Side-chain replacements in a nanobody modelled against the endodeoxyribonuclease RusA

Target, crossover junction endodeoxyribonuclease RusA from Fastidiosibacteraceae: MQYAFTTDYPPSVNNLYVTTKSGKKCLSKRHVKFRNQLYFDAVEQCGRVIKPITGDAKLIVLLSPPDNRVRDVDNALKSLFDGIKKARMINDDSQIKTLYVRMLAKKRGGSCSVKIKAIGASEHD

Starting nanobody (VHH): QVQLQESGGGLVQAGGSLRLSCAGSGRNLSTYAMAWFRQAPGKEREFVSSISSDGSQTVYRDSVKGRFTIARDNAANAVYLQMNSLKPEDTAVYYCAARNRSESSAYWGQGTQVTVSS

Backbone model:
């Protein structure tokens, strides 16, 4: 089982929560928008209902940032993993046993290419 | 820019039917894939149905397959969701969405409430 799609550049973990006027922490509107858009992109590009990978998974991520500012590769991963889970591609982040992430050259507007696939026993080796 | 306005929601008894409409303005929807999502209070937004830009591919969430039908009318710049055999678990705010991968963002409507009483 495998899903492949392109979506927006994920928001930084630094902007994940905001503090409301009552003092409570809420998921930022930017993150909520991102995970809803990721879900739509996954369904539309895969052309089918998303069903969770139930075993171990391999995740390949290619990041195309929107500009030349220096960025840590891992700042985008928290939002991306949350989006993948909320789109029902996995049940738990612990299923991701192999992760490949590469920062590519900038692209106007930014983008994120995602491939996630189930791992067979031979691929663990 | 594309603006989307959902309509046709309301209160209906279980087993009843509703037809949701999503009217587009600003741009022609003919190059956009269209989808319906829904969100019940306290729950995550979930996919309901989608239709490709040319109408040739449709996808349905398993729990609505056979009961719901998505259709598009590009001349009317609209997409529809016919909902039959409604169940209380279909109660949610229904959102229309439009996506063209040549653009950086999807467009979302503000939603229409559907309430199915038992």
């Amino acid at each position: 089982m495998q899903y492949a799609f392109t979506t927006d550049y994920p928001p930084s973990v630094n902007n994940l929560y905001v503090t409301t006027k009552s003092g409570k922490k809420c998921l930022s509107k930017r993150h909520v928008k991102f995970r809803n858009q990721l879900y739509f992109d996954a369904v539309e590009q895969c052309g089918r209902v998303i069903k969770p990978i139930t075993g171990d998974a391999k995740l390949i991520v290619l990041l195309s940032p929107p500009d030349n500012r220096v960025r840590d590769v891992d700042n985008a991963l928290k939002s991306l993993f949350d989006g993948i889970k909320k789109a029902r591609m996995i049940n738990d982040d612990s299923q991701i046993k192999t992760l490949y992430v590469r920062m590519l050259a900038k692209k106007r507007g930014g983008s994120c290419s995602v491939k996630i696939k189930a791992i067979g026993a031979s691929e663990h080796d | 820019q594309v603006q989307l306005q959902e309509s046709g929601g309301g209160l209906v008894q279980a087993g009843g039917s509703l037809r949701l409409s999503c009217a587009g303005s600003g741009r022609n929807l003919s190059t956009y894939a269209m989808a319906w999502f829904r969100q019940a209070p306290g729950k995550e937004r979930e996919f309901v149905s989608s239709i490709s830009s040319d109408g040739s591919q449709t996808v349905y969430r398993d729990s609505v397959k056979g009961r719901f039908t998505i259709a598009r009318d590009n001349a009317a710049n609209a997409v529809y969701l016919q909902m039959n055999s409604l169940k209380p678990e279909d109660t949610a705010v229904y959102y229309c969405a439009a996506r063209n991968r040549s653009e950086s963002s999807a467009y979302w409507g503000q939603g229409t409430q559907v309430t199915v009483s038992s």

The site centred on a target helix running through residues 35 to 45, which presented hydrophobic Y39, F40 and V43 beside polar Q37 and acidic D41 and E44. Target T6, D8 and the G47–V49 loop lay around it. In the starting model, binder A35, F37, A97 and W108 surrounded target F40, while binder F47 and V59 covered the region from Y39 to V49. In CDR3, R99 formed salt bridges with target D8 and D41, and the framework's own E44 paired with target R35 and K86. Numbering is sequential along each chain and follows no antibody scheme.

None of these nanobodies was made or assayed, and all structures and effects on binding are predictions. Each candidate was built from, and compared with, the best design so far, called the incumbent. Replacements always refer to the binder.

S104E+S105A+A106R gave a lower predicted affinity than the starting design. Binder S104 and A106 in CDR3 had been hydrogen bonded to target Q37 through backbone contacts, and S105 had grazed target D8 and Q37. The candidate could not be placed reliably, so its new contacts were unknown. Long, charged side chains may have disturbed a stretch of loop that lay close against the helix.

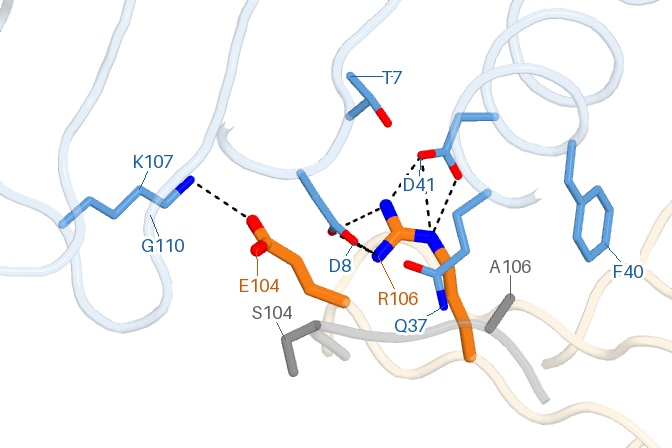
A106R and S104E near target D8, Q37, F40 and D41, with old side chains in gray, new ones in orange and target residues in blue. Throughout, dashed lines are the polar contacts of just the one model drawn; the text follows the consensus of the predictions, so the two can differ.

S53P+Q57N+S105R was predicted to improve binding and became the incumbent. In CDR2, position 53 made no persistent contact before or after, while N57 came into light contact with target E44 and G47. In CDR3, R105 brushed target K33 and Q37, where serine had brushed D8 and Q37. Binder R61 also no longer sat close to target R88. Relief of that like-charge pairing may have helped, but the new contacts were too slight to explain the gain, and no single replacement could be credited.

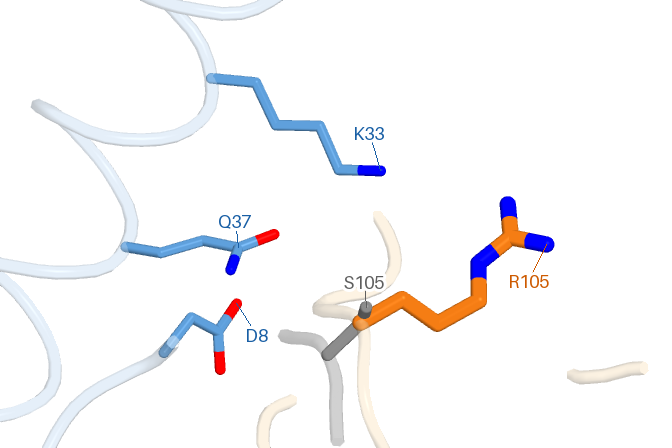
S105R with target D8, K33 and Q37.

M34W+R99H+R101T produced a large predicted loss. Binder H99 still lay against target F40 and hydrogen bonded to D41, but the arginine's salt bridges to D8 and D41 were gone. T101 only skimmed target E44 and Q45, whereas R101 had rested on Q45, and the backbone hydrogen bond between binder A106 and target Q37 disappeared. Position 34 in CDR1 remained marginal to target F40. Histidine is shorter than arginine and mostly neutral, so weaker pairing with the target's acids was a likely contributor.

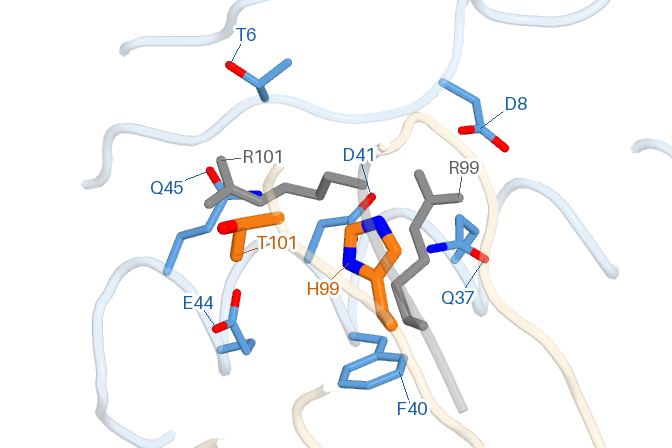
R99H and R101T with target D8, F40, D41, E44 and Q45.

A33P raised the predicted affinity and was carried forward. This CDR1 position lay against target F40 and E44 as either alanine or proline, and the differences appeared in CDR3. Binder R101 gained salt bridges to target D41 and E44, and S104 gained a hydrogen bond to the backbone of target G109, although the backbone bond between A106 and target Q37 was lost. Proline restricts the backbone and adds a compact nonpolar ring, which may have seated the neighbouring loops more favourably. Because it was made alone, this replacement could be credited with the gain.

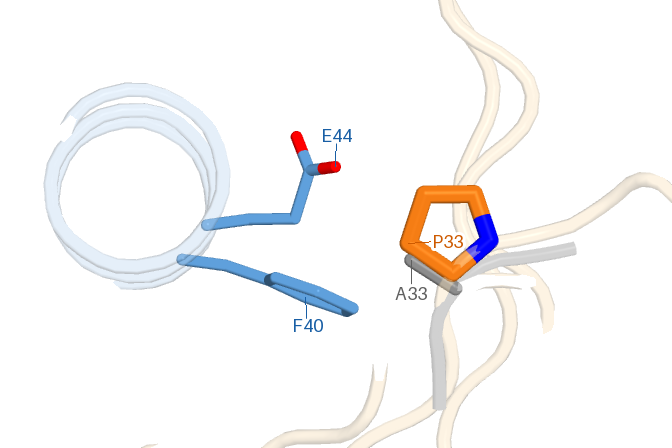
A33P against target F40 and E44.

With P33I+N57L+A106P, predicted affinity fell far below the incumbent's, and no dependable complex was obtained. Binder P33 had contacted target F40 and E44, A106 had rested on Q37, and N57 had been peripheral. Isoleucine is bulkier than proline and lacks its backbone constraint, while proline at 106 removes a backbone NH and could reshape CDR3. Either might have unsettled the fit.

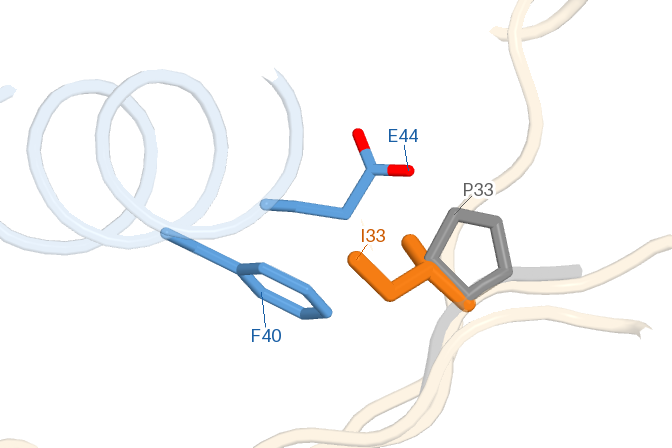
P33I laid onto the incumbent's pose, with target F40 and E44.

V59D+R101K+S104G was predicted to impair binding severely and left the binder's position uncertain. V59 in CDR2 had nestled among target V43, G47, R48 and V49, a largely nonpolar contact that would poorly accommodate a carboxylate. Lysine at 101 kept the charge but lacked the broad guanidinium group that had engaged target D41 and E44. Glycine removed the side chain from S104, which had bonded to the backbone of target G109 and G110. The effects could not be separated.

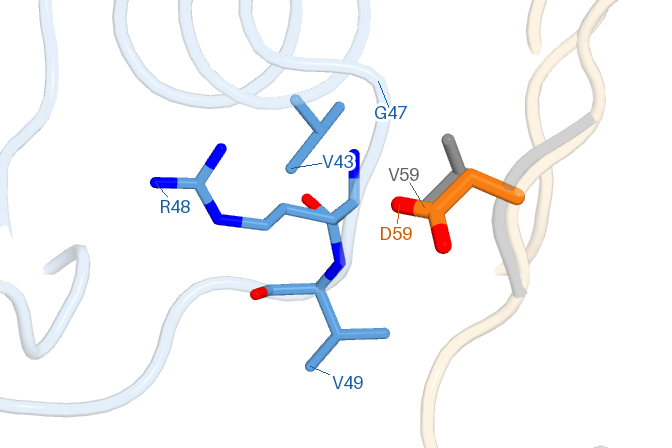
V59D laid onto the incumbent's pose, with target V43, G47, R48 and V49.

S50D caused a large predicted loss, with no well-defined binding mode. The serine, in CDR2, had made only glancing contact with target V43, but it lay close to F40 and E44. An aspartate there would probably be shielded from water by hydrophobic residues and repelled by the target's glutamate. A position that contributed little contact was thus still sensitive to what occupied it.

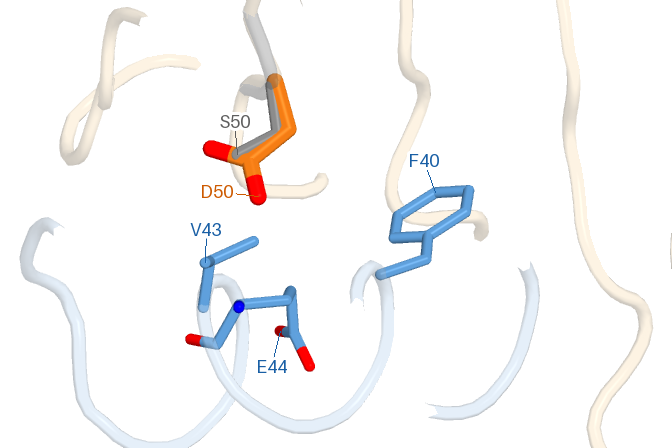
S50D laid onto the incumbent's pose, with target F40, V43 and E44.

N100D+R101Y+S102P scored below the incumbent in predicted affinity. Binder Y101 kept contact with target D41 and Q45 and hydrogen bonded to D41, E44 and Q45, but a neutral side chain could not preserve the salt bridges. Positions 100 and 102 stayed clear of the target. Binder S104 lost its bond to target G109 and A106 left Q37, while framework R45 settled against target N36. The result suggested that hydrogen bonds were an incomplete substitute for charge at this acidic patch, though the proline may also have altered the loop.

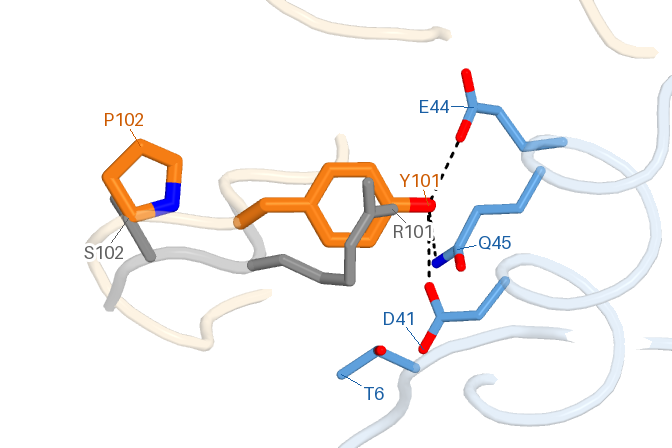
R101Y and S102P with target T6, D41, E44 and Q45.

For R99A+R101I+S104A, predicted affinity was much lower and the model found no reliable pose. The candidate lacked the CDR3 arginines that had paired with target D8, D41 and E44, as well as the serine hydroxyl beside the G109–G110 backbone. Nonpolar side chains presumably left the target's carboxylates without partners.

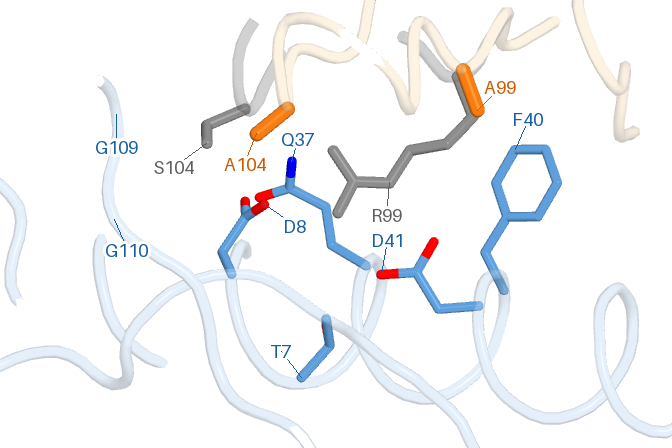
S104A and R99A laid onto the incumbent's pose, with target D8, D41, G109 and G110.

P33S+S50G+R99Q+R101D brought a steep predicted loss, and its contacts could not be assigned. Q99 removed the positive charge facing target D8 and D41, and D101 reversed the charge facing D41 and E44, which would be expected to turn attraction into repulsion. The smaller residues at 33 and 50 may additionally have reduced the cover over target F40 and V43.

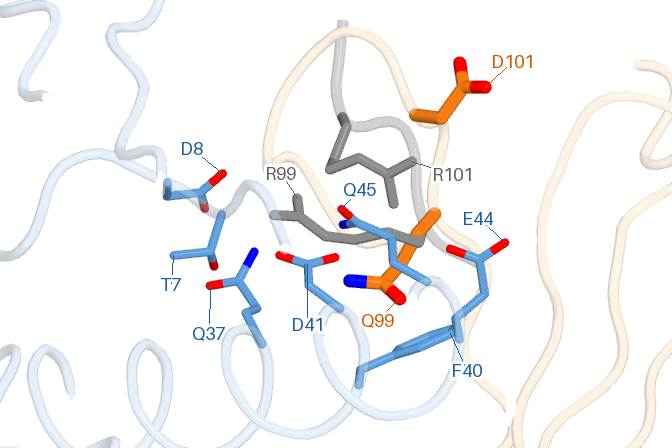
R99Q and R101D laid onto the incumbent's pose, with target D8, D41, E44 and Q45.

P33I+V59L+R99E+R105P was predicted to impair binding greatly, again without a trustworthy pose. The clearest chemical conflict was E99, which put an acid where arginine had bridged target D8 and D41. The candidate also altered the shapes that had fitted target F40 and E44 (position 33) and V43 and V49 (position 59), and introduced proline where R105 had grazed target Q37. Their individual costs were unknown.

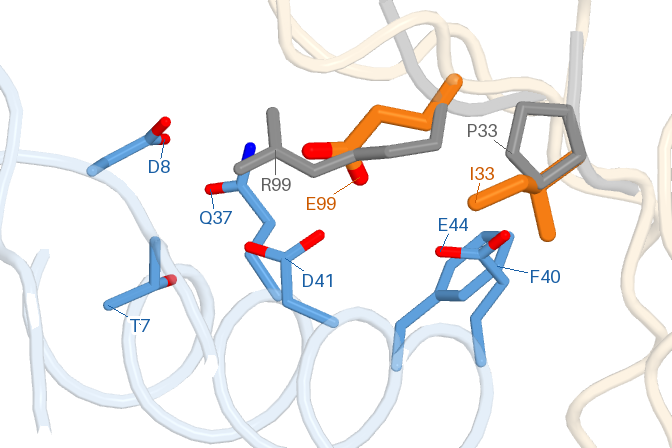
R99E and P33I laid onto the incumbent's pose, with target D8, F40, D41 and E44.

P33R+A97L+S104I scored far below the incumbent in predicted affinity and could not be positioned with confidence. Binder P33 and A97 had both lain against target F40, so enlarging them together may have crowded its ring, even though arginine might in principle have paired with target E44. Isoleucine at 104 offered no side-chain hydrogen bond to the target's glycine loop.

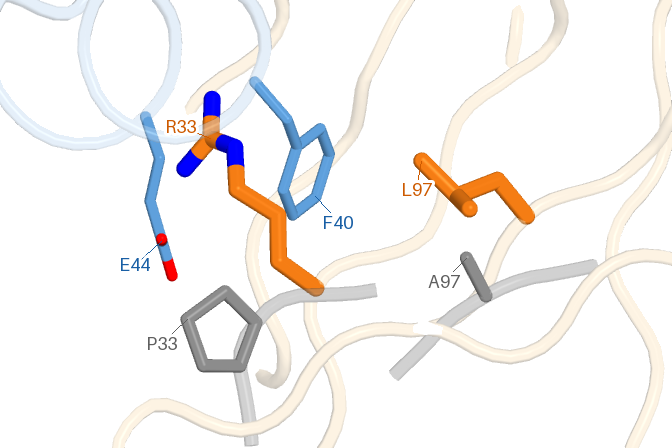
P33R and A97L with target F40 and E44.

M34S+V59T+S104R led to a much lower predicted affinity. Binder R104 kept a hydrogen bond to the backbone of target G110, but lost the contact with G109 and brought its positive charge close to target K107. T59 still met target V43, R48 and V49 but no longer G47, and position 34 remained at the fringe of F40. Binder R101 packed less against target D41, while R45 gained contact with N36. Repulsion at 104 and a more polar residue at 59 were plausible causes, and losing the normally buried M34 may have affected the nanobody's core.

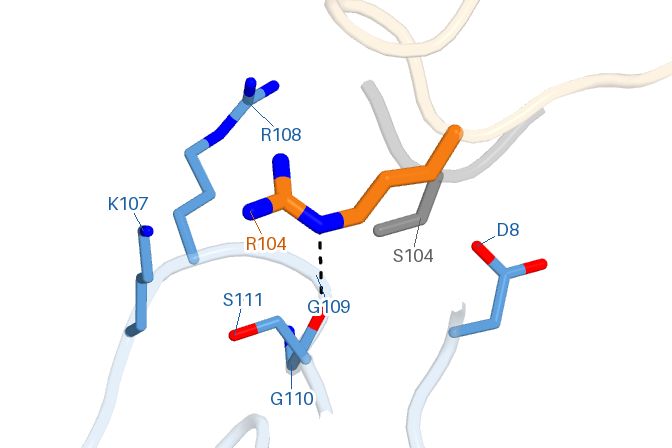
S104R with target D8, K107, G109 and G110.

A97V+N100D+S102A+A106T gave a predicted gain and became the incumbent. In CDR3, V97 kept the contact with target F40 using a slightly larger nonpolar group, and T106 hydrogen bonded to target Q37, against which alanine had only rested. D100 and A102 made no lasting target contact. Binder R101 gained packing and a backbone hydrogen bond at target T6, while giving up some packing on D41. The modest enlargements at 97 and 106 were the likeliest contributors, but neither was examined alone. N100D had also appeared in a losing candidate, so its own effect remained unresolved.

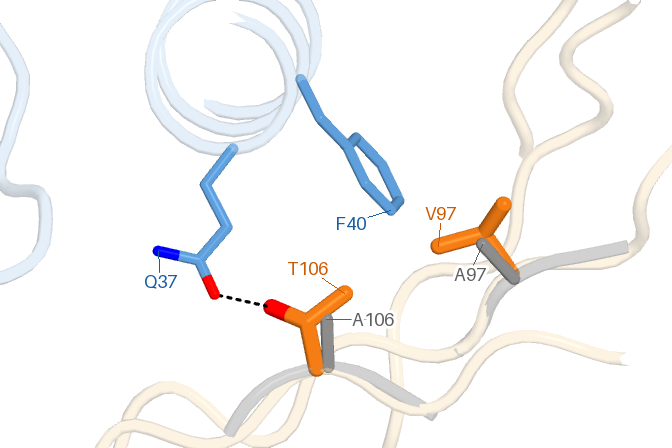
A106T and A97V with target Q37 and F40.

A35Y+S50G+P53R+V97A resulted in a large predicted loss and no credible complex. Binder A35, S50 and V97 had all bordered target F40, and P53 had lightly touched E44. Tyrosine at 35 probably intruded on the space occupied by the target's ring, and trimming positions 50 and 97 evidently did not compensate.

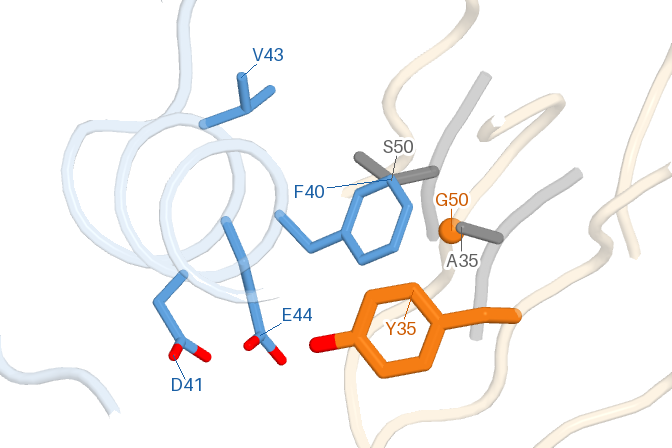
A35Y and S50G with target F40, D41, V43 and E44.

S50L left predicted affinity essentially unchanged, and the incumbent was retained. Leucine kept the serine's contact with target F40 and extended it to E44, but binder R101 and S104 lost their hydrogen bonds to the backbones of target T6 and G110, respectively. The added packing may have been offset by these losses. The tolerance of leucine suggested that the earlier difficulty with aspartate arose from charge rather than size.

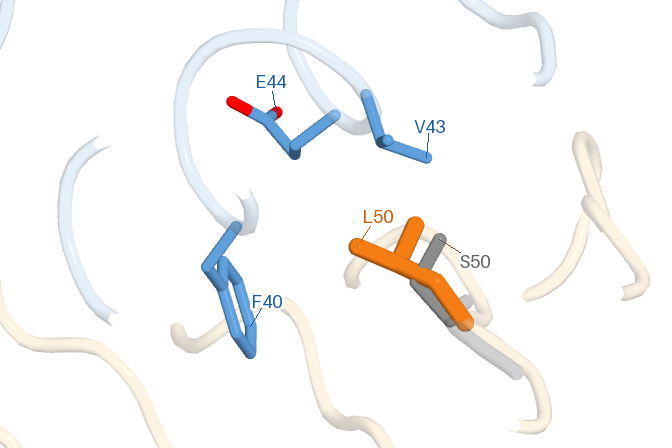
S50L with target F40, V43 and E44.

The best design overall carried A33P+S53P+Q57N+A97V+N100D+S102A+S105R+A106T. Its predicted affinity was far higher than the starting design's, and its interface was modelled with confidence.

Final nanobody: QVQLQESGGGLVQAGGSLRLSCAGSGRNLSTYPMAWFRQAPGKEREFVSSISPDGSNTVYRDSVKGRFTIARDNAANAVYLQMNSLKPEDTAVYYCVARDRAESRTYWGQGTQVTVSS

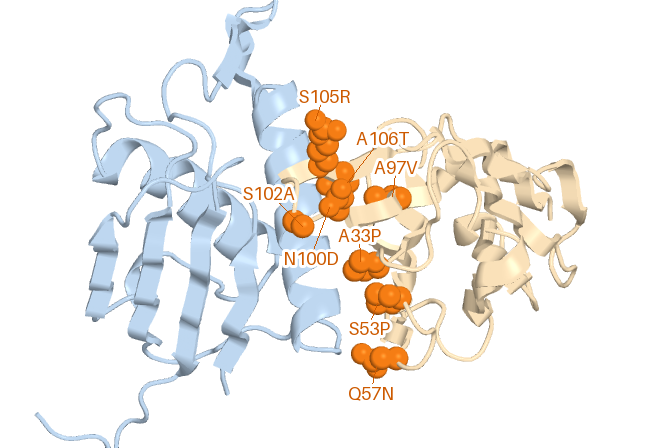
The final complex, with the target in pale blue, the binder in pale orange and side chains that differ from the start as orange spheres.

Overall, the predictions favoured a close-fitting, largely nonpolar enclosure for target F40, formed by binder P33, A35, F37, S50 and V97, with F47 and V59 covering the adjacent Y39, V43 and V49. Proline at 33 was the only gain isolated by a single replacement. Position 50 accepted serine or leucine but not aspartate. The acidic patch of target D8, D41 and E44 was best matched by arginines at binder 99 and 101, and every candidate that replaced either scored lower in predicted affinity, although always with other changes present. Small hydroxyl-bearing residues suited the polar edge, with binder S104 at the target's G109–G110 backbone and T106 at Q37. Salt bridges from binder E44 to target R35 and K86, and from binder E103 to target R108, completed the modelled interface but were never probed by replacement. With the caution that most replacements came in groups, the predictions argued against acids at binder 50, 59, 99 or 101, bulky residues at 33 or 35 beside target F40, and giving up the serine at 104, including for an arginine that would approach target K107.